The target is the GxxExxY protein from the Microgenomates group.

Target sequence: MKNQQSDKILYKELSYQIVGALFDAFKSLGSNYQEKYCQRAVEIFLIKRKIPFKREVPVKIAIDNNLIGRHFLDFLISDSVILELKKGNKDNMSDVKQVLMYLKTTGLKLGILAYFGSNGVTYKRIINSDSRHSQMNS

Starting minibinder sequence: MPDSEWKKMGDLIFDEEKNRLTIYNAEGRLKVEALYVKPKGTNAKASVRDLDTGEVYYFNSGDDALDFAEKKARE

The predicted pose of the binder on its target:
Amino acid sequence: MKNQQSDKILYKELSYQIVGALFDAFKSLGSNYQEKYCQRAVEIFLIKRKIPFKREVPVKIAIDNNLIGRHFLDFLISDSVILELKKGNKDNMSDVKQVLMYLKTTGLKLGILAYFGSNGVTYKRIINSDSRHSQMNS
Amino acid sequence: MPDSEWKKMGDLIFDEEKNRLTIYNAEGRLKVEALYVKPKGTNAKASVRDLDTGEVYYFNSGDDALDFAEKKARE
Repeated sequence: MKNQQSDKILYKELSYQIVGALFDAFKSLGSNYQEKYCQRAVEIFLIKRKIPFKREVPVKIAIDNNLIGRHFLDFLISDSVILELKKGNKDNMSDVKQVLMYLKTTGLKLGILAYFGSNGVTYKRIINSDSRHSQMNS
Repeated sequence: MPDSEWKKMGDLIFDEEKNRLTIYNAEGRLKVEALYVKPKGTNAKASVRDLDTGEVYYFNSGDDALDFAEKKARE
């Protein structure tokens, strides 16, 4: 068992590179573009950093094995980290819960929620709870 | 300088069963607990506890509680 839970930063090096790509994209694009252009800029800088990713990855929404719909991840980075981009300056709990739902559905452990705002990029790391992900079978 | 904001913010964990958000600082120390449960005797939607001081703050908006909790976690 790990005795340094507080010092373990999940996917620390990959997160650093992802955040770098976010800041590169903002420096190049500025604040006056729609969300989809922010996403395209991030793609460019992920590629330049040689970080593998997939776009618009489907996440199935089901009740008792009955499919009721799909949602699409903005980015799945290195098959390990979800990256969601929003345009705006204001955090909201709905976005946090959305990323959490994606993590629980996919069984992944880390999501990065990033906001392209008027003065820069902000982001947060959202962790799927350790004890609960062991009970999710995708 | 761009990664300085990354290093100021730690992990955010949400427990849906308890509607509880916990936020760590960049050094991995637990700083804040927010509860998205109506506090007794109030009309608030959420509360945030500063775990260093024990002080509790009440909010009518979950988004405002989130903003405050993140600010407190960085102090």

All structures and binding outcomes here are predictions, with no affinity measurements to back them.

## Step 1: I13M

Making I13M in the binder's first strand has a negative predicted effect relative to the starting design, which serves as the reference until a variant outranks it. Binder I13 rests against target I127, whereas the methionine variant cannot be placed reliably on the target. Both side chains are hydrophobic, so shape may matter: isoleucine branches close to the backbone and favors a strand, while methionine is more flexible. I13 stays.

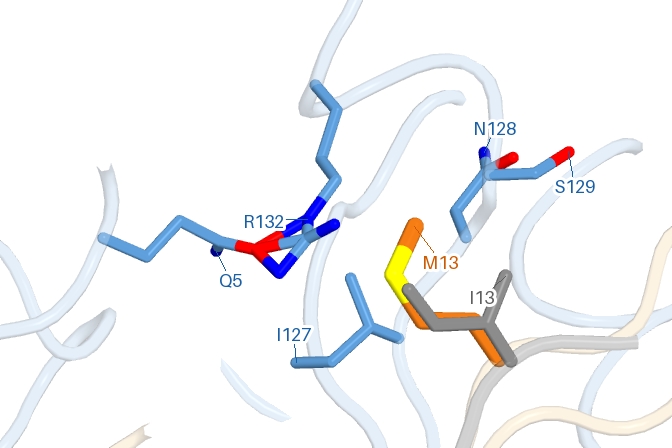
I13M is shown with the old side chain in gray, the new one in orange, and target residues including I127, S129 and R132 in blue. In every panel, a dashed line is a polar contact in that particular model; the description keeps to bonds found in a majority of the models.

## Step 2: D15E

For D15E, further along the same strand, the predicted effect is strongly negative. Binder D15 has no consistent partner on the target, and the variant yields no trustworthy complex, so the contacts do not explain the result. The change preserves the charge and adds only a methylene group, a reminder that chemical similarity does not guarantee tolerance. The reference keeps D15.

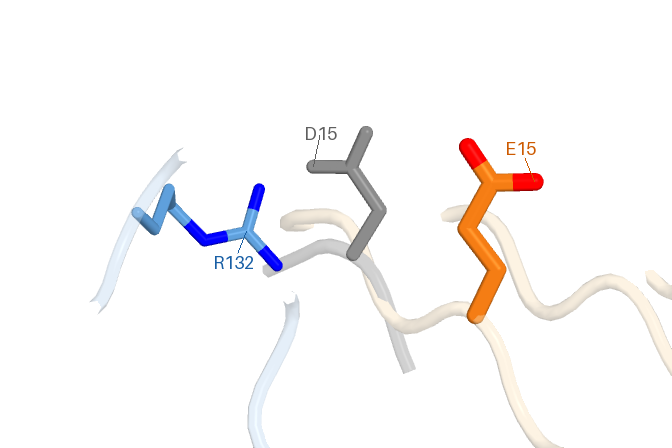
D15E appears near target R132, with the variant overlaid on the earlier design's pose.

## Step 3: F14Q

The change F14Q, also in strand 1, comes out strongly negative in the prediction and is dropped. The binder's phenylalanine lies against M93, K97 and L100 on a target helix; with glutamine, the binding arrangement becomes uncertain. Methionine, leucine and the hydrocarbon stem of lysine offer a greasy surface, which probably suits an aromatic ring much better than a polar amide.

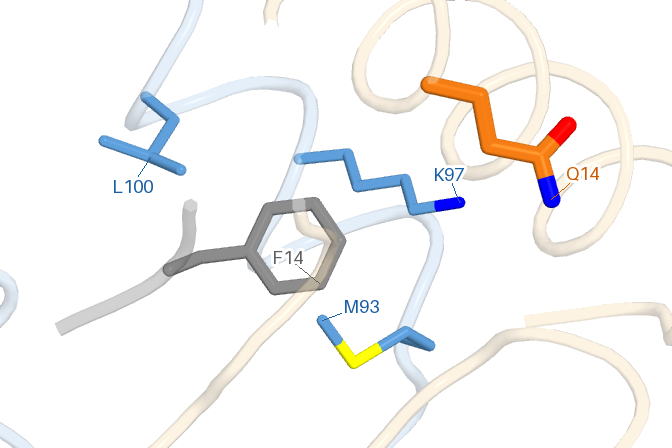
F14Q is superimposed on the earlier pose beside target M93, K97 and L100.

## Step 4: E70R

E70R reverses a charge in the binder's second helix, with a negative predicted effect. Binder E70 has mixed surroundings, sitting near the similarly charged target D91 while forming a salt bridge with target K124. No dependable pose emerges for the variant. Arginine might relieve the repulsion from the aspartate, but it would presumably repel the lysine instead. E70 is retained.

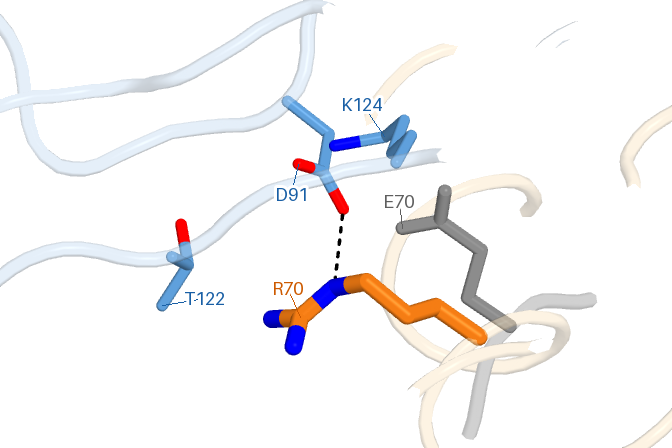
E70R is drawn with target D91, T122 and K124.

## Step 5: D67R

D67R reverses a charge one turn earlier in that helix, and its predicted effect is positive. Binder D67 puts a negative charge close to target D91, whereas arginine lies against that loop residue and forms a salt bridge with it. The binder shifts, and its M9 loses contact with target K124. Turning repulsion into attraction is the likely benefit. This variant becomes the reference.

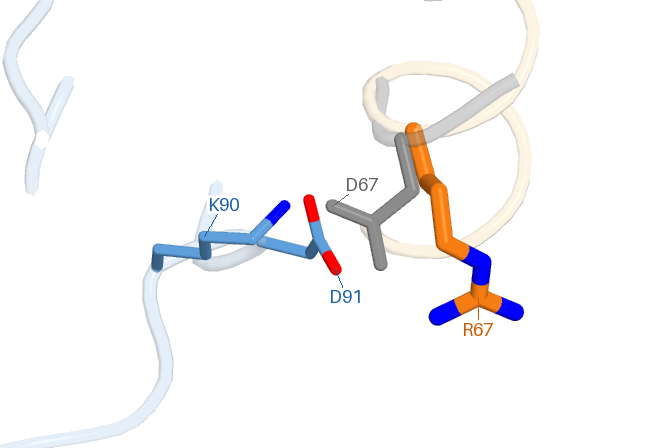
D67R is shown alongside target K90 and D91.

## Step 6: E16A

With E16A, in the binder loop after strand 1, the predicted effect is negative. The glutamate forms a salt bridge with target K104, which the short, uncharged alanine only grazes. Elsewhere, binder E70 stops resting against target K124. The charge pair made by this loop appears to help hold the binder in place, and E16 remains.

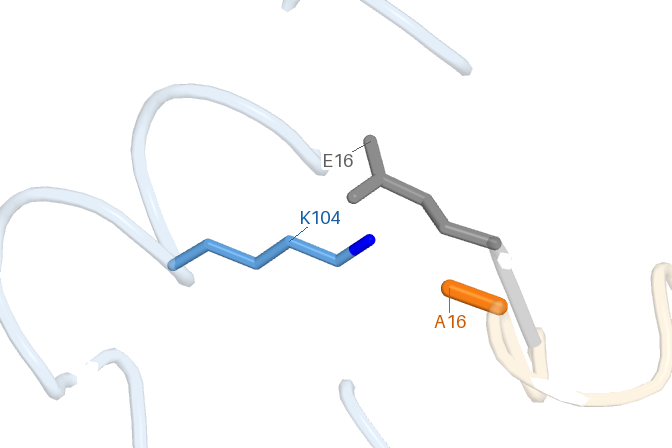
E16A is pictured with target K104.

## Step 7: G28W

The predicted effect of G28W, in another binder loop, is negative. Glycine makes no lasting target contact, while tryptophan reaches target I9. Other contacts appear too, including a backbone hydrogen bond between binder F14 and target I127. However, binder W6 loses its backbone hydrogen bond to target Y123, and binder I13 parts from target S129. Those losses, or strain in a loop deprived of its glycine, may outweigh the gains. The change is set aside.

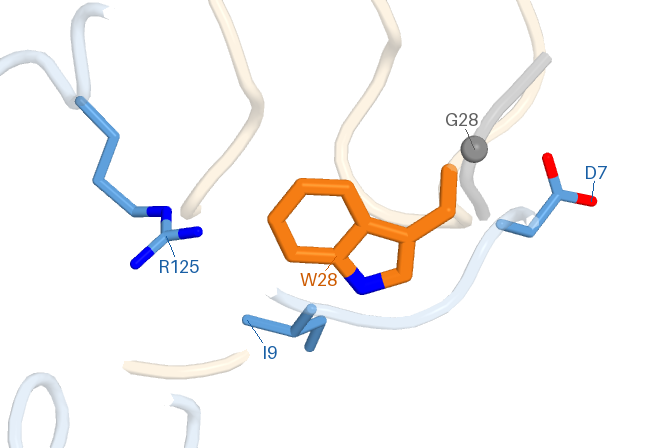
G28W is displayed with target D7, I9 and R125.

## Step 8: Y36L

Y36L alters a binder loop position, and the effect is predicted to be negative. Tyrosine touches target M93, but leucine finds no stable partner. The binder settles differently: its F14 gains backbone hydrogen bonds with target I127 and S129 yet leaves M93, and its W6 loses contacts with target Y16 and Y123. Leucine may simply lack the reach needed here. Y36 stays in the reference.

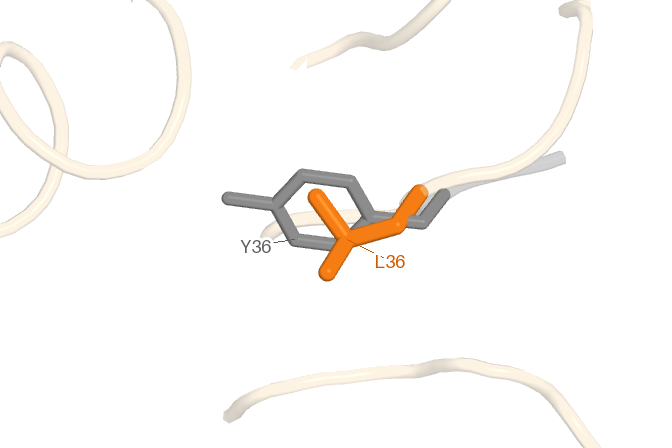
Y36L is shown with the old binder overlaid on the new pose and no target residue near enough to draw.

## Step 9: L12Q

Back in strand 1, L12Q carries a large negative predicted effect and is discarded. Binder L12 makes backbone hydrogen bonds with target R125 and I127, pairing the two proteins strand to strand. The variant has no well-defined placement. Glutamine has the same backbone groups, so the side chain is the likely cause, perhaps because a hydrophobic group shelters the pairing from water better than a polar one.

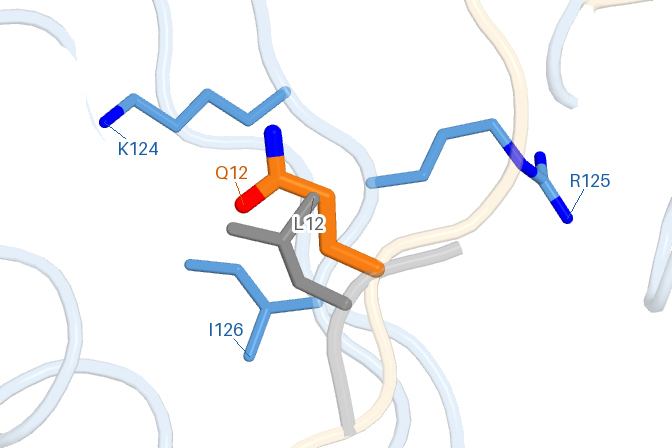
L12Q is seen beside target K124, R125 and I126.

## Step 10: F14M

F14M gives a strongly negative predicted effect, leaving the reference as it is. The ring on the binder's first strand meets target M93, K97 and L100, and methionine supports no convincing complex in its place. Read together with F14Q, this suggests that being hydrophobic is not sufficient. The patch seems to call for a broad, rigid side chain.

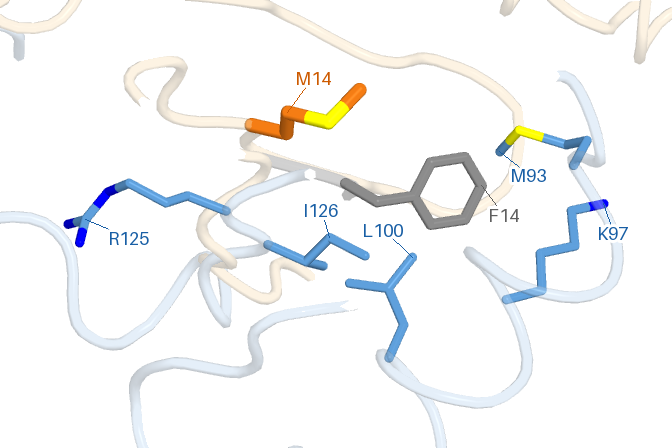
F14M is laid over the earlier pose among target residues including M93, K97 and L100.

## Step 11: F14A

At the same binder position, the predicted effect of F14A is also strongly negative. A methyl group cannot span the surface that phenylalanine covers on target M93, K97 and L100, and the binder's position is left unresolved. Polar, flexible and small replacements all fare badly, which points to F14 as an anchor. It is kept.

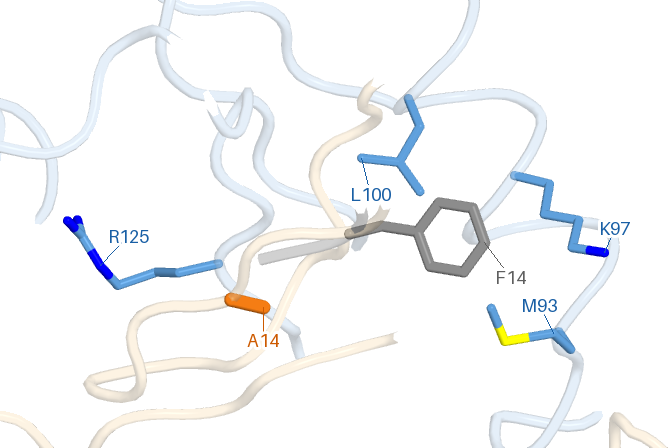
F14A is placed on the earlier pose with target M93, K97, L100 and R125.

## Step 12: W6Y

W6Y exchanges aromatic residues in the binder's first helix, for a negative predicted effect. Tryptophan nestles against target Y16, V19, F23 and Y123, with a backbone hydrogen bond to Y123. Tyrosine maintains none of these contacts, although binder F14 gains backbone bonds with target I127 and S129. The larger indole ring probably covers this nonpolar patch more fully, and the reference holds on to W6.

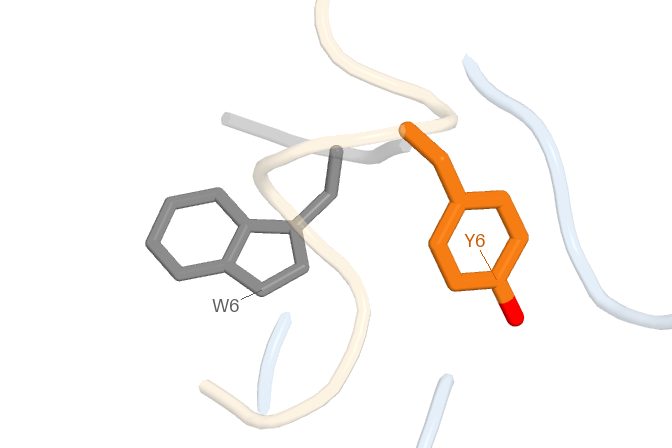
W6Y appears with the old binder superimposed on the new pose and no target residue within drawing range.

## Step 13: D63S

In helix 2, D63S has a predicted effect that is large and negative. Binder D63 sits against target D91 and N92 and hydrogen bonds to the backbone of target M93. Serine preserves only the N92 contact. New contacts from binder E5 to target F23 and binder M9 to target K124 do not compensate. Aspartate's length and charge plausibly make it the better acceptor for a backbone amide, and D63 stays.

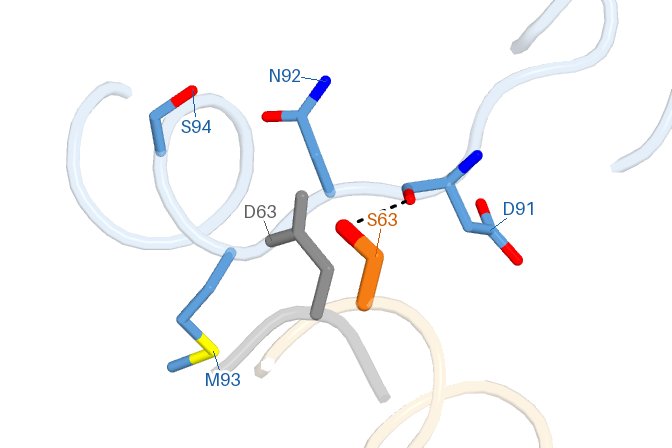
D63S is drawn next to target D91, N92, M93 and S94.

## Step 14: I13G

The prediction for I13G, in strand 1, is a strongly negative effect. In the current reference, binder I13 contacts target I127, S129 and R132; the glycine variant has no reliable docking position. Glycine removes the side chain and loosens the backbone, which could explain why it costs more than methionine does in step 1. The isoleucine is retained.

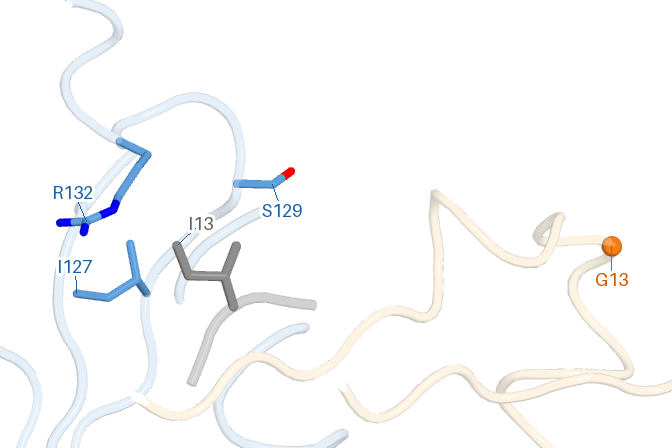
I13G is overlaid on the earlier pose near target I127, S129 and R132.

## Step 15: Y36M

For Y36M, the predicted effect is roughly neutral. From this binder loop, methionine touches target M93 just as tyrosine does. Its long, unbranched chain may supply the reach that leucine lacks, suggesting that an aromatic ring is dispensable here. With no clear advantage to the change, the reference keeps Y36.

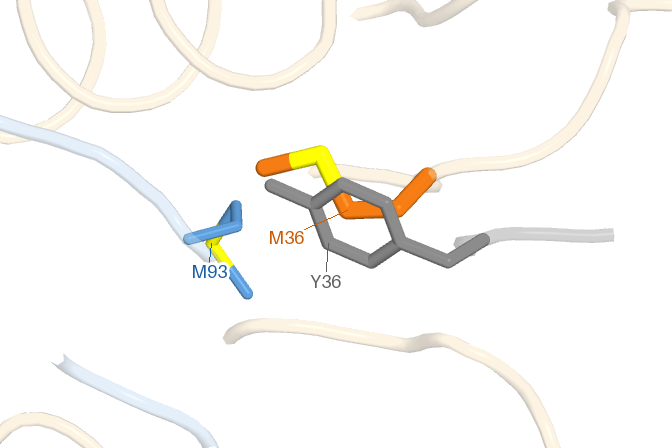
Y36M is shown with target M93.

## Step 16: G62E

G62E, in the binder's second helix, has a positive predicted effect. Glycine hardly reaches target M93, whereas glutamate lies along it and forms a salt bridge with target K97. Binder F14 also gains a backbone hydrogen bond with target I127. Glutamate seems suited to both neighbors, offering a carbon stem to the methionine and a charged tip to the lysine, and it may steady the helix as well. The reference now carries G62E+D67R.

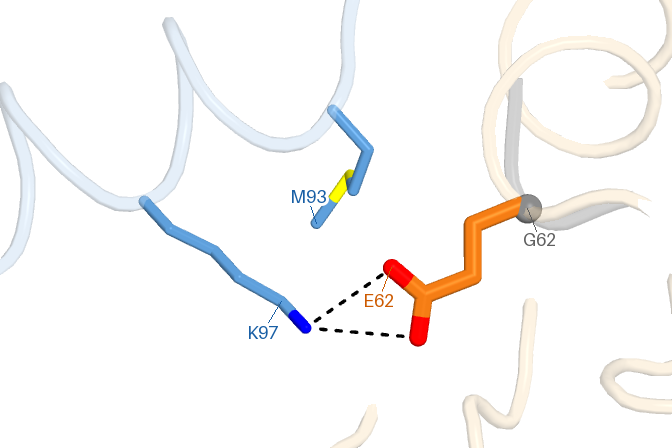
G62E is pictured beside target M93 and K97.

## Step 17: Y36M with E62 present

When Y36M is made in the updated reference, the predicted effect is positive. Both the old and new loop residues contact target M93, so the differences lie elsewhere. Binder F14, E16 and L66 gain contacts with target K97, L100 and K124, respectively. Meanwhile, binder L12 leaves target K124, and binder F14 gives up its backbone bond with target I127.

Only binder E62 distinguishes this comparison from step 15. Since it also touches target M93, a flexible methionine may fit the shared site better, though the contacts do not settle this. Y36M joins the reference.

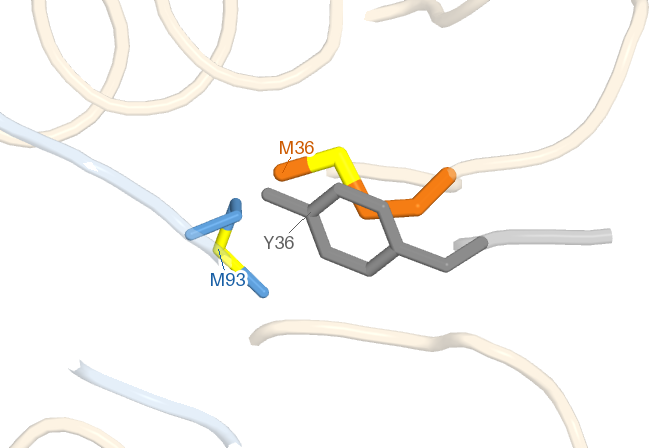
Y36M is viewed next to target M93.

## Step 18: G10L

Early in strand 1, G10L brings a positive predicted effect and is carried forward. Binder G10 only brushes target R125, while L10 forms a backbone hydrogen bond with it, extending the strand pairing. Because the bond uses main-chain atoms, leucine probably acts indirectly by restraining the backbone.

Contacts in helix 1 also rearrange. Binder E5 takes over from W6 in touching target F23 and bonding to target Y123, and W6 gains target S15. In helix 2, binder L66 loses its contact with target K124.

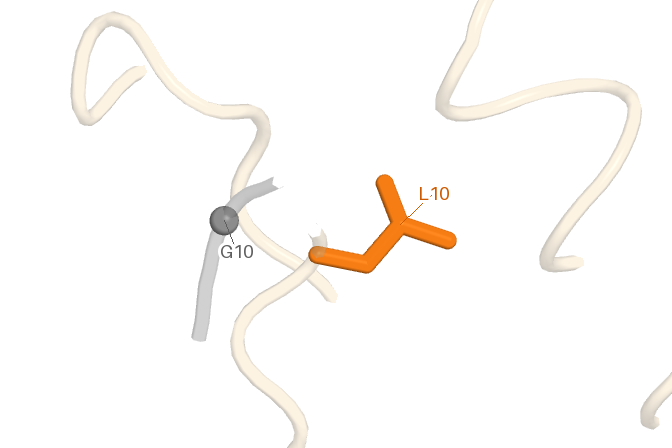
G10L is shown with no target residue close enough to be included.

## What this target wants from a binder

The best design carries G10L+Y36M+G62E+D67R. It ranks far above the start, and its interface is predicted with confidence.

Final sequence: MPDSEWKKMLDLIFDEEKNRLTIYNAEGRLKVEALMVKPKGTNAKASVRDLDTGEVYYFNSEDDALRFAEKKARE

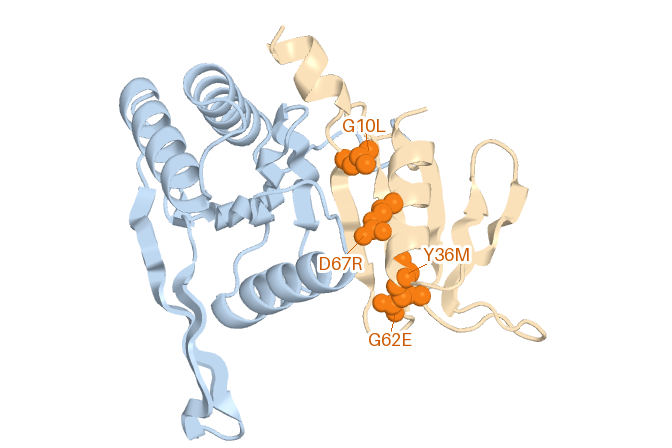
The whole final complex has the target in pale blue, the binder in pale orange, and side chains that differ from the start as orange spheres.

The predictions favor a binder strand that pairs with the target backbone at R125 and I127. On the binder, that means leucine at positions 10 and 12, a branched isoleucine at 13, and phenylalanine at 14 to cover target M93, K97 and L100. Binder D11 adds a salt bridge to target R125, though no variant tests it. In helix 1, position 6 favors a large tryptophan against the target helix around Y16.

Around target M93, the preferred binder residues are a long hydrophobic side chain at 36, with methionine ahead once E62 is present, and an aspartate at 63 to bond with the target backbone. Charges do best when matched locally: binder E16 with target K104, binder E62 with target K97, binder E70 with target K124, and binder R67 beside target D91.

The predictions argue against glycine at binder positions 10 and 13, glutamine at 12 and 14, and smaller side chains at 6, 14, 16 and 63. They also disfavor a bulky tryptophan at 28 and a positive charge at 70. Even mild-looking changes such as I13M and D15E lower predicted binding, so the pairing strand deserves the most care.